The binder covered a patch of helix, strand and loop on a polyketide cyclase from Actinomycetota, where exposed aromatic and methionine side chains lay among charged, largely acidic residues. All structures and binding effects were predicted in silico, not measured.

Target sequence: MDRCISAFVTIVTAVALAEMPGDARKEDRNMVETAGTTSIDIKVSSDAVYAILTDLTRISELSPECYKAEWEDDSAGPAVGATFRGYNQNGGQKWDMGCVVVAADPGKEWAFEVPADDGRGTTWRYEIESTDNGCRVTESFDAPILDGEFFQKMNRHKLLLENIDRTLLNLKAVAEA

Starting antibody Fv: VH: EVQLVESGGGLVQPKGSLKLSCAASGFTLSIYNMNWVRQAPGKGLEWVARILNKKYKSVTYYADSVKDRFTISRDDSQSMLYLQMNNLKTEDTAMYYCVRGSFFYWGQGTSVTVSS VL: DIQMTQSPASLSASVGETVTITCRASGNVIFYLAWFQQKQGKSPQLLVYNANYLDDGVPSRFSGSGSGTQYSLKINSLQPEDFGSYYCQHSYSARVTFGGGTKLEIK

Folding the sequences together gives this model.
């Protein structure tokens, strides 16, 4: 029986935890955390990195589990409000997810959300900052509608932290090749 | 030990109001999303409302059947969850449960009867 | 909102039988599906979360399965304590929905 869970997928990463409100102890906050972030320096321009991130035909080079992504309907290209569908595979299981672009600022920001009814869905965000030798890319996720206890009980927080780090490592390898 | 204890239920007339309370203990309330779920006599479970944790600014969500009549709120310093119910209808008659966001922990419920 | 269609609404079975309860979501819930058991006069108790993980203390005769929009709860070798009501529930979005329930009765 394959214990790999489809929705939150695959990569090993190291990240800073988002700060929690108020009087909770650090250990308690870690038990409920549903957000994460990681960064990498890449020796190519911010525009080149943005082009790779927004080219859905290249998603399989970046994501270990997303083997295809495609724009839906006439939502071709990276623009706020455009929709795409990601197709994922792990351990013989396949699933797909619809996403809505929430930020598409060339060379600066690429973000999308897995929608949820009347609430905020899980947001995946790339922020790109030009540097003297290329750019610095920060990837983050934020899942406000998912409960942290559920997230932690399934070891999903750790796996998503691992996932974003691997994605950035793959992005660097692809961009710098 | 996680405990959720509801109170404030009772008999109320249609168009009346009632405020339910849930005393939370054994955990730090401010870091958890919280819910109210109800069950009419002989009927199934119906989610009523959710309030997100302090990090997400305690944003609220409601079932369509109660929107604009019910208000979920929290007092994290006193470890309390509330449900203010206004303009009550006979179909609001139910057992009301306080539920921690992941649905692993449920209170024992408080009964609300809306009857003339 | 994602709607949960649960079937059957009621089921009669004997001790020792195997039964299956199904739940269909109107949209993909990505394994964010739980099963609850409720005995008369008691609050609901979690059996299965994330489609196929048993909560602590739940007997192994219970199992959950499914993906996408189709999910099932299977109870092998029914015991007297298994009779009661069962509910599926999704938690993929902020707005939670339960199935209509299945009342499992002794034949």
């Amino acid at each position: 029986m394959d214990r790999c869970i489809s929705a939150f997928v695959t990569i090993v990463t190291a990240v800073a935890l988002a700060e929690m409100p108020g009087d909770a102890r650090k250990e308690d906050r870690n038990m409920v955390e549903t957000a994460g972030t990681t960064s990498i320096d890449i020796k190519v321009s911010s525009d080149a990195v943005y082009a790779i991130l927004t080219d859905l035909t290249r998603i399989s080079e970046l994501s270990p589990e997303c083997y295809k992504a495609e724009w839906e309907d006439d939502s071709a290209g990276p623009a706020v409000g455009a929709t795409f569908r990601g197709y994922n595979q792990n351990g013989g299981q396949k699933w797909d997810m619809g996403c809505v672009v929430v930020a598409a600022d060339p060379g600066k920001e690429w973000a999308f959300e897995v929608p949820a009814d009347d609430g905020r869905g899980t947001t995946w965000r790339y922020e790109i900052e030009s540097t003297d030798n290329g750019c610095r890319v920060t990837e983050s996720f934020d899942a406000p509608i998912l409960d942290g206890e559920f997230f932690q009980k399934m070891n999903r927080h750790k796996l998503l932290l691992e996932n974003i780090d691997r994605t950035l490592l793959n992005l660097k390898a692809v961009a710098e090749a | 030990e996680v405990q959720l204890v509801e109170s404030g239920g009772g008999l109320v007339q249609p168009k009346g109001s009632l405020k339910l309370s849930c005393a939370a203990s054994g955990f730090t309330l401010s870091i958890y999303n919280m819910n109210w779920v109800r069950q009419a006599p002989g009927k199934g479970l119906e989610w009523v409302a959710r309030i997100l944790n302090k990090k997400y600014k305690s944003v609220t969500y409601y079932a369509d059947s109660v929107k604009d009549r019910f208000t979920i709120s929290r007092d994290d310093s006193q470890s309390m969850l509330y449900l203010q119910m206004n303009n009550l209808k006979t179909e609001d008659t139910a057992m009301y449960y306080c539920v921690r966001g992941s649905f692993f922990y449920w209170g024992q419920g408080t009964s609300v009867t809306v009857s003339s | 909102d994602i709607q949960m269609t649960q079937s059957p609404a009621s089921l009669s079975a004997s001790v020792g039988e195997t039964v299956t309860i199904t739940c269909r979501a109107s949209g993909n819930v990505i394994f964010y599906l739980a099963w609850f058991q409720q005995k008369q006069g008691k609050s609901p108790q979690l059996l299965v979360y994330n489609a196929n993980y048993l909560d602590d203390g739940v007997p192994s005769r219970f199992s959950g399965s499914g993906s996408g929009t189709q999910y099932s709860l299977k109870i092998n070798s029914l015991q007297p304590e298994d009779f009661g009501s069962y509910y599926c529930q999704h938690s993929y979005s902020a707005r939670v929905t339960f199935g209509g329930g299945t009342k499992l009765e002794i034949k």

Numbering is sequential along each chain. Binder residues are marked VH or VL, and unmarked residues belong to the target. Each design was built on and compared with the best so far, the reference, which was initially the starting Fv.

## Design 1: VH Y56N, VL S93T

VH Y56, in CDR-H2, hydrogen-bonded to T34 and D142 and rested against P144, while VL S93, in CDR-L3, grazed D117 and I145. Predicted affinity was essentially unchanged, and the reference was kept. The asparagine retained only P144, and the threonine met D117. The tyrosine's hydrogen bonds may have been dispensable, or their loss offset.

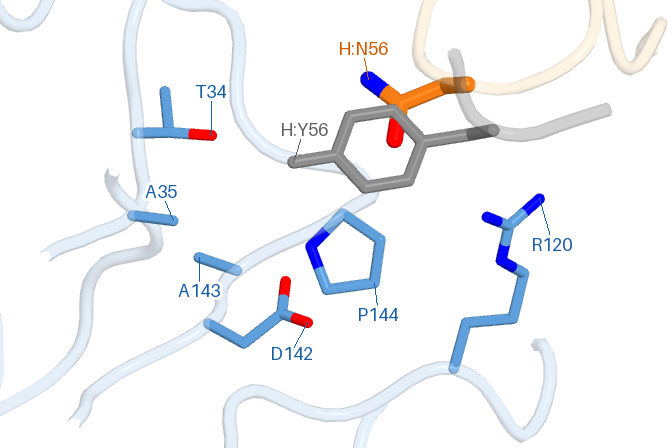
VH Y56N near T34, D142 and P144, with the old side chain gray, the new one orange and target residues blue. Each close-up shows one of several predicted models, with close polar atoms joined by dashes; the text follows the consensus of the predictions, so the two can differ.

## Design 2: VH I31D, VL I30S

VH I31, in CDR-H1, lay against M20, A24, D28 and V32, and VL I30, in CDR-L1, against W95 and M97. The predicted effect was strongly negative. No reliable pose emerged, plausibly because both substitutions put polar groups against mostly hydrophobic surfaces.

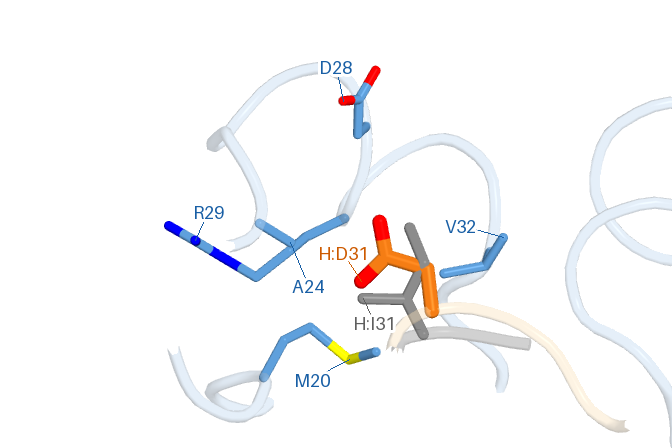
VH I31D laid onto the reference pose, near M20, A24, D28 and V32.

## Design 3: VL N28H, VL N50H

VL N28 hydrogen-bonded to the D96 backbone, and VL N50 touched M154. The design came out level in the prediction and was not retained. VL H28 had no lasting contact, whereas VL H50 reached both F150 and M154, so a lost hydrogen bond may have been balanced by extra packing.

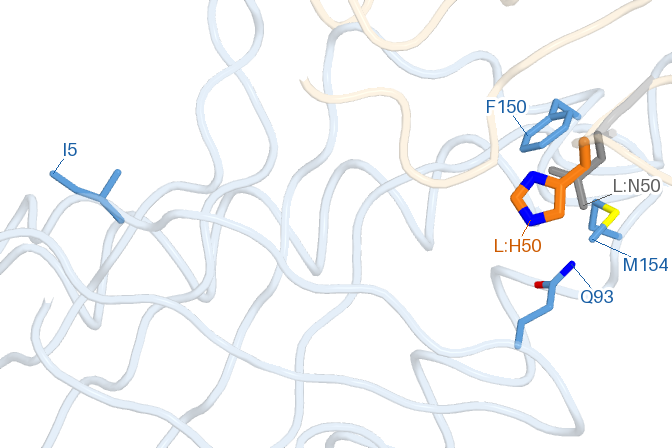
VL N50H beside F150 and M154.

## Design 4: VH I31D

The isoleucine contacting M20, A24, D28 and V32 was replaced with aspartate, this time alone. The design was predicted to bind far more weakly and could not be placed reliably. This substitution therefore sufficed for a large loss, probably by removing nonpolar packing and bringing a negative charge near D28.

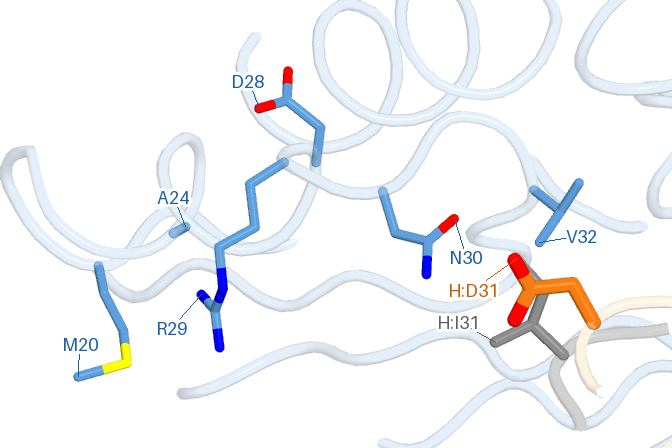
VH I31D among M20, A24, D28 and V32.

## Design 5: VH I31H

Histidine took the same isoleucine's place between M20 and V32. It underperformed in silico, though less severely than aspartate, and its pose was uncertain. A flat, polar ring was presumably a poor match for a site occupied by a branched hydrocarbon.

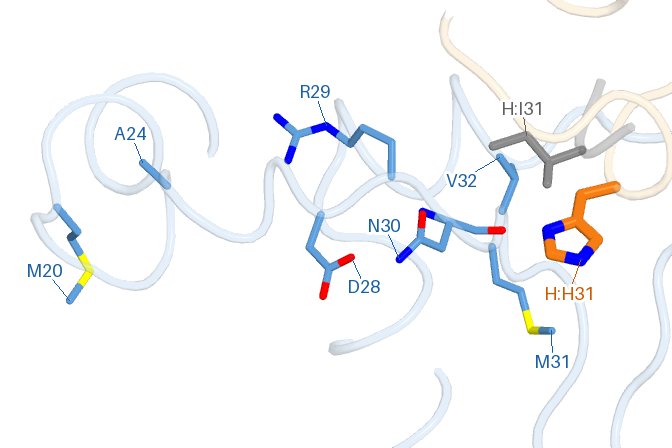
VH I31H with M20, A24, D28 and V32.

## Design 6: VL A94L

The methyl group of VL A94, in CDR-L3, sat against I145. With leucine there, predicted affinity decreased sharply. No dependable complex was obtained, suggesting that the site lacked room for a larger side chain, even a hydrophobic one.

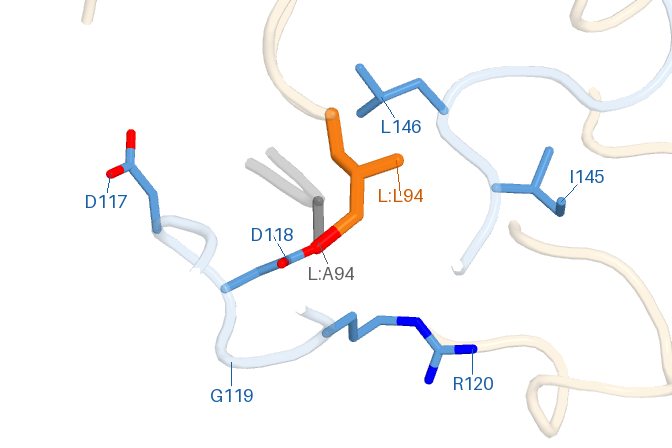
VL A94L near D117, R120 and I145.

## Design 7: VH I31F

Phenylalanine replaced the isoleucine that touched M20, A24, D28 and V32. The design came out behind in the prediction. Of those partners, the ring kept only V32. Together with the aspartate and histidine results, this implied that the site depended on shape as well as hydrophobicity.

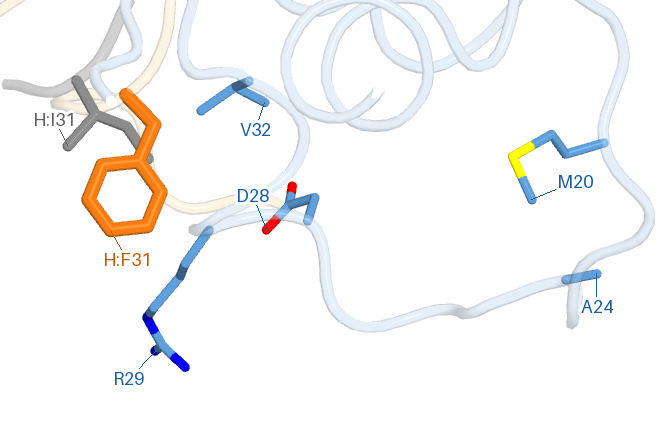
VH I31F near M20, A24, D28 and V32.

## Design 8: VH I31M, VL N28S

Methionine replaced VH I31 at the M20 and V32 patch, and serine replaced VL N28, the partner of the D96 backbone. The pair underperformed badly in silico, leaving no trustworthy pose. Flexible methionine may have fitted less well than branched isoleucine, but neither substitution was tested alone.

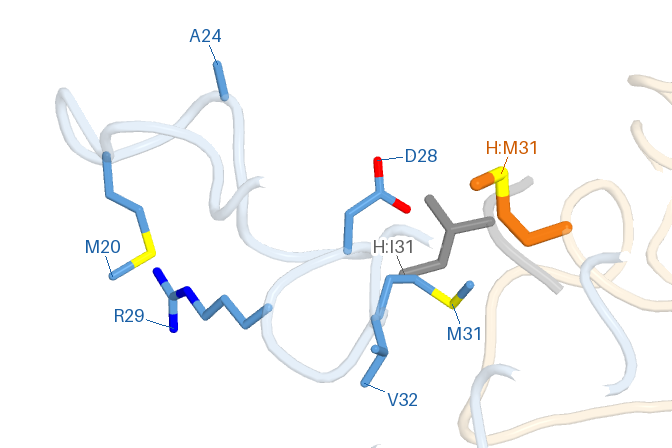
VH I31M near M20, A24, D28 and V32.

## Design 9: VL Y49R

The framework residue VL Y49 lay across F150, K153 and M154 on a target helix. The predicted effect of arginine was negative, and the pose was unresolved. Losing the aromatic face and placing a positive charge near K153 could both have contributed.

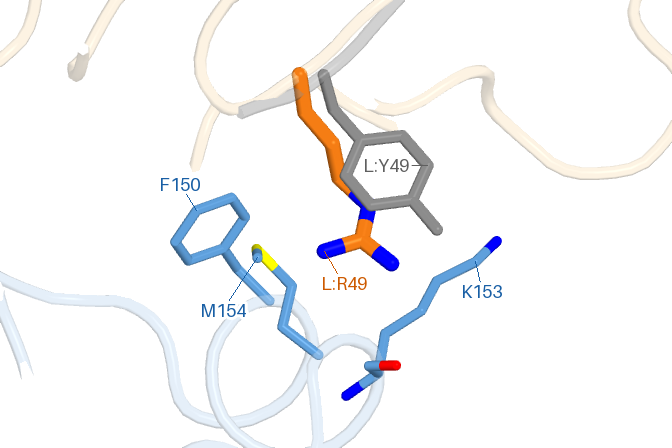
VL Y49R laid onto the reference pose, beside F150, K153 and M154.

## Design 10: VL S93Y

VL S93 made only marginal contact with D117 and I145. The tyrosine variant was predicted to bind more tightly and became the reference. Its ring lay against A116 and D117, and the pose shifted, bringing VH Y61 onto I145 and giving VH S102 hydrogen bonds to D147 and the F150 backbone. The ring probably covered loop surface that a small side chain could not.

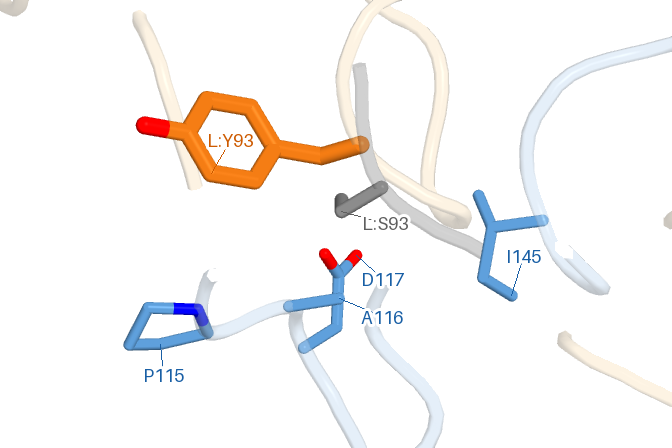
VL S93Y beside P115, A116, D117 and I145.

## Design 11: VH S102H, VL Y49E

VH S102, in CDR-H3, nestled among D147, E149 and F150, while VL Y49 covered F150, K153 and M154. This design came out far behind in the prediction and had no credible pose. Histidine may have crowded the serine's niche, and glutamate removed an aromatic surface, but their effects could not be separated.

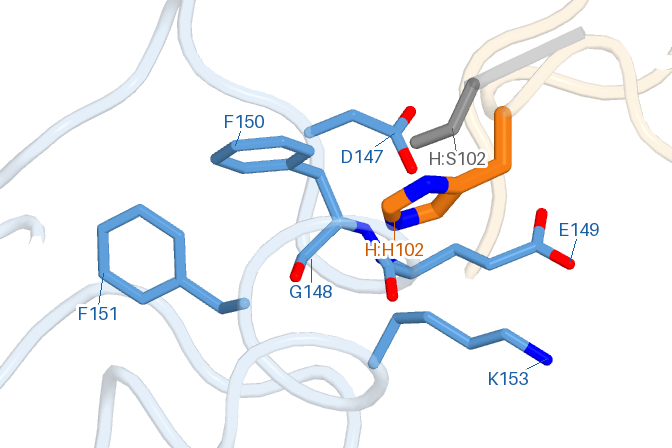
VH S102H laid onto the reference pose, near D147, E149 and F150.

## Design 12: VL F31Q, VL Y49W

VL F31 brushed Q93, and VL Y49 rested on F150, K153 and M154. Predicted affinity decreased. Both new residues kept the same partners, so local contacts did not explain the result. Elsewhere, VH S102 lost its hydrogen bond to the F150 backbone and VL A94 its bond to D117, perhaps reflecting a subtly altered fit.

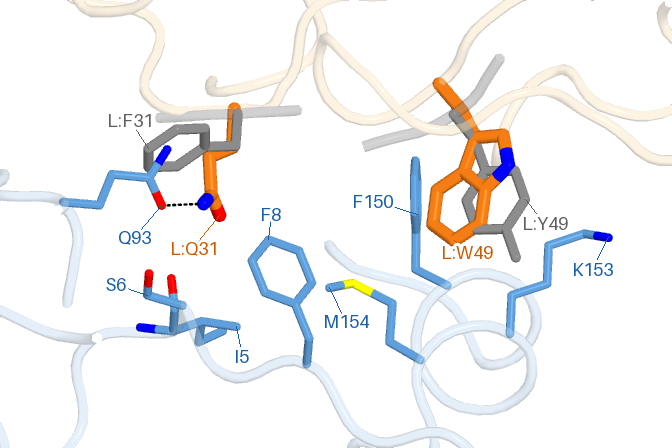
VL F31Q and VL Y49W with Q93, F150, K153 and M154.

## Design 13: VL D55E, VL Y92F

VL D55, in CDR-L2, formed a salt bridge with K153, and VL Y92, in CDR-L3, touched L146. The design outperformed the reference in silico, and both substitutions were carried forward. Glutamate preserved the salt bridge, phenylalanine contacted M97 and P115 as well as L146, and VL Y93 gained P115. Removing the hydroxyl may have suited this nonpolar patch, although neither substitution was isolated.

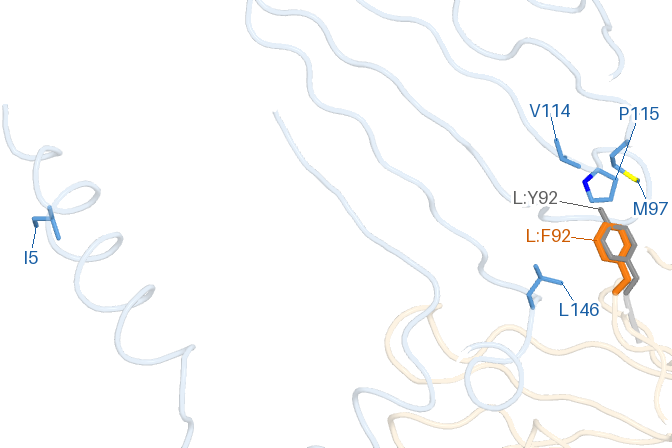
VL Y92F among M97, V114, P115 and L146.

## Design 14: VL Y93S

VL Y93, now resting on P115, was returned to serine. The revertant was predicted to bind more weakly, so tyrosine stayed. Serine only skimmed I145, the pose moved, and VL F92 lost P115 and L146. The tyrosine thus appeared to help seat its neighbor as well.

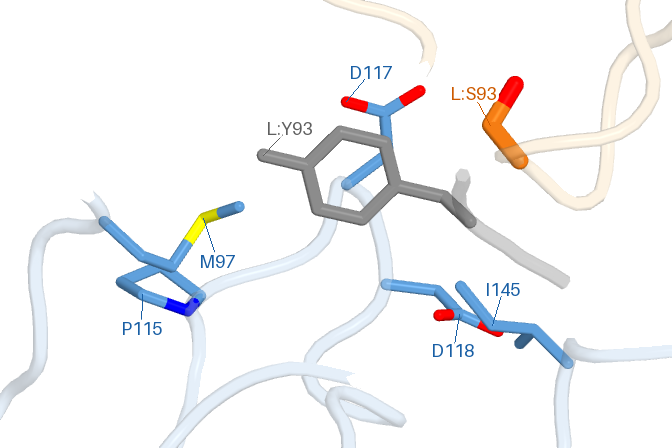
VL Y93S near P115, D117 and I145.

## Design 15: VL A94Y

Tyrosine replaced the alanine adjoining I145. The predicted effect was large and negative, and the binder could not be positioned with confidence. As with leucine, crowding was the likely cause, even though an aromatic ring had been favored one position earlier.

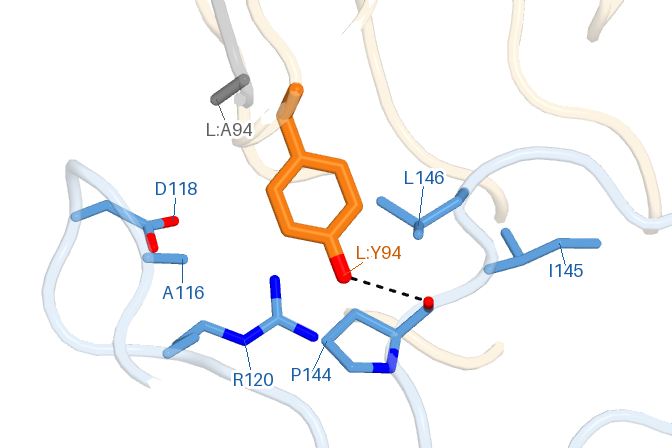
VL A94Y near R120, P144 and I145.

## Design 16: VH N53R, VL D56Q

VH N53, in CDR-H2, had no persistent target contact, and VL D56, in CDR-L2, grazed K153. Predicted affinity increased, and this design became the reference. In a shifted pose, arginine hydrogen-bonded to T34 and the backbone of A143 and P144 and lay against D147, while VH N33 bonded to the backbone of P144 and I145. The glutamine made no stable contact. Arginine's reach and hydrogen-bond donors offered a plausible explanation, but it was not tested alone.

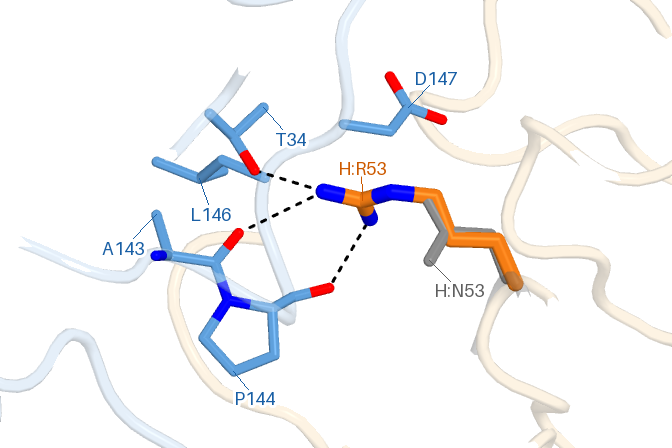
VH N53R with T34, A143, P144 and D147, the old binder laid onto the new pose.

## Design 17: VL Y53N

VL Y53, in CDR-L2, leaned on M154. The predicted effect of asparagine was neutral, and the reference stood. The M154 contact disappeared, and as the pose shifted, VL Y32 lost a hydrogen bond to R156 while VH T28 gained bonding to D28. These changes may have cancelled out.

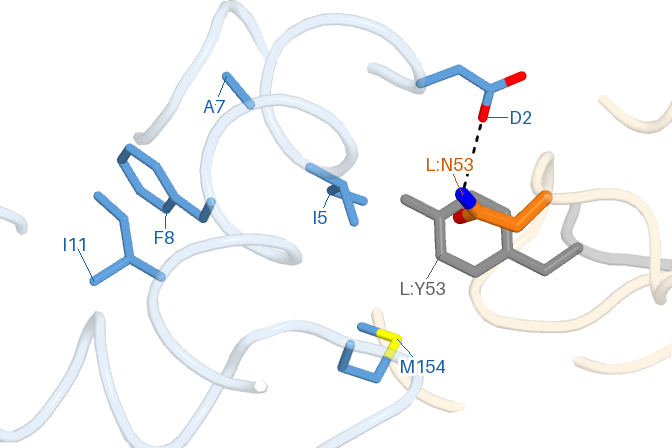
VL Y53N near I5, F8 and M154.

## Final design and target preferences

Design 16 was the best overall and came out far ahead of the starting Fv in the prediction, with a confidently modelled interface. It carried VH N53R and VL D55E, D56Q, Y92F and S93Y.

Final sequence: VH: EVQLVESGGGLVQPKGSLKLSCAASGFTLSIYNMNWVRQAPGKGLEWVARILRKKYKSVTYYADSVKDRFTISRDDSQSMLYLQMNNLKTEDTAMYYCVRGSFFYWGQGTSVTVSS VL: DIQMTQSPASLSASVGETVTITCRASGNVIFYLAWFQQKQGKSPQLLVYNANYLEQGVPSRFSGSGSGTQYSLKINSLQPEDFGSYYCQHSFYARVTFGGGTKLEIK

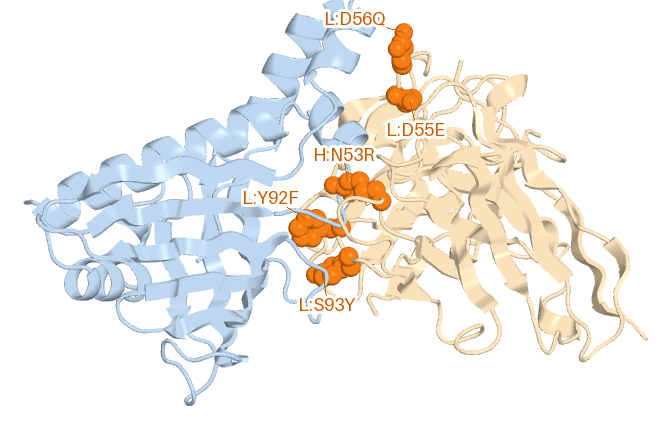
The final complex, with the target pale blue, the binder pale orange and side chains differing from the start as orange spheres.

The predictions favored a closely fitted CDR-L3: phenylalanine at VL 92 against M97, P115 and L146, tyrosine at VL 93 over P115 and D117, and a small alanine at VL 94 beside I145. On the helix, they favored keeping VL Y49 against K153 and M154, with salt bridges from VL E55 to K153 and VH R100 to E149. The loop from A143 to D147 was met by hydrogen-bond donors, namely VH R53, VH N33 and VH S102, while hydrophobic VL I30 covered W95 and M97. Among these, the evidence for VL 49, 93 and 94 was firmest, because each was changed alone.

The predictions argued against bulk at VL 94, arginine at VL 49 and a return to serine at VL 93. Every design that replaced VH I31 also fell behind, although that residue mattered in the starting pose and was not among the final design's main contacts. VH 56 and VL 50 and 53 appeared more tolerant of substitution.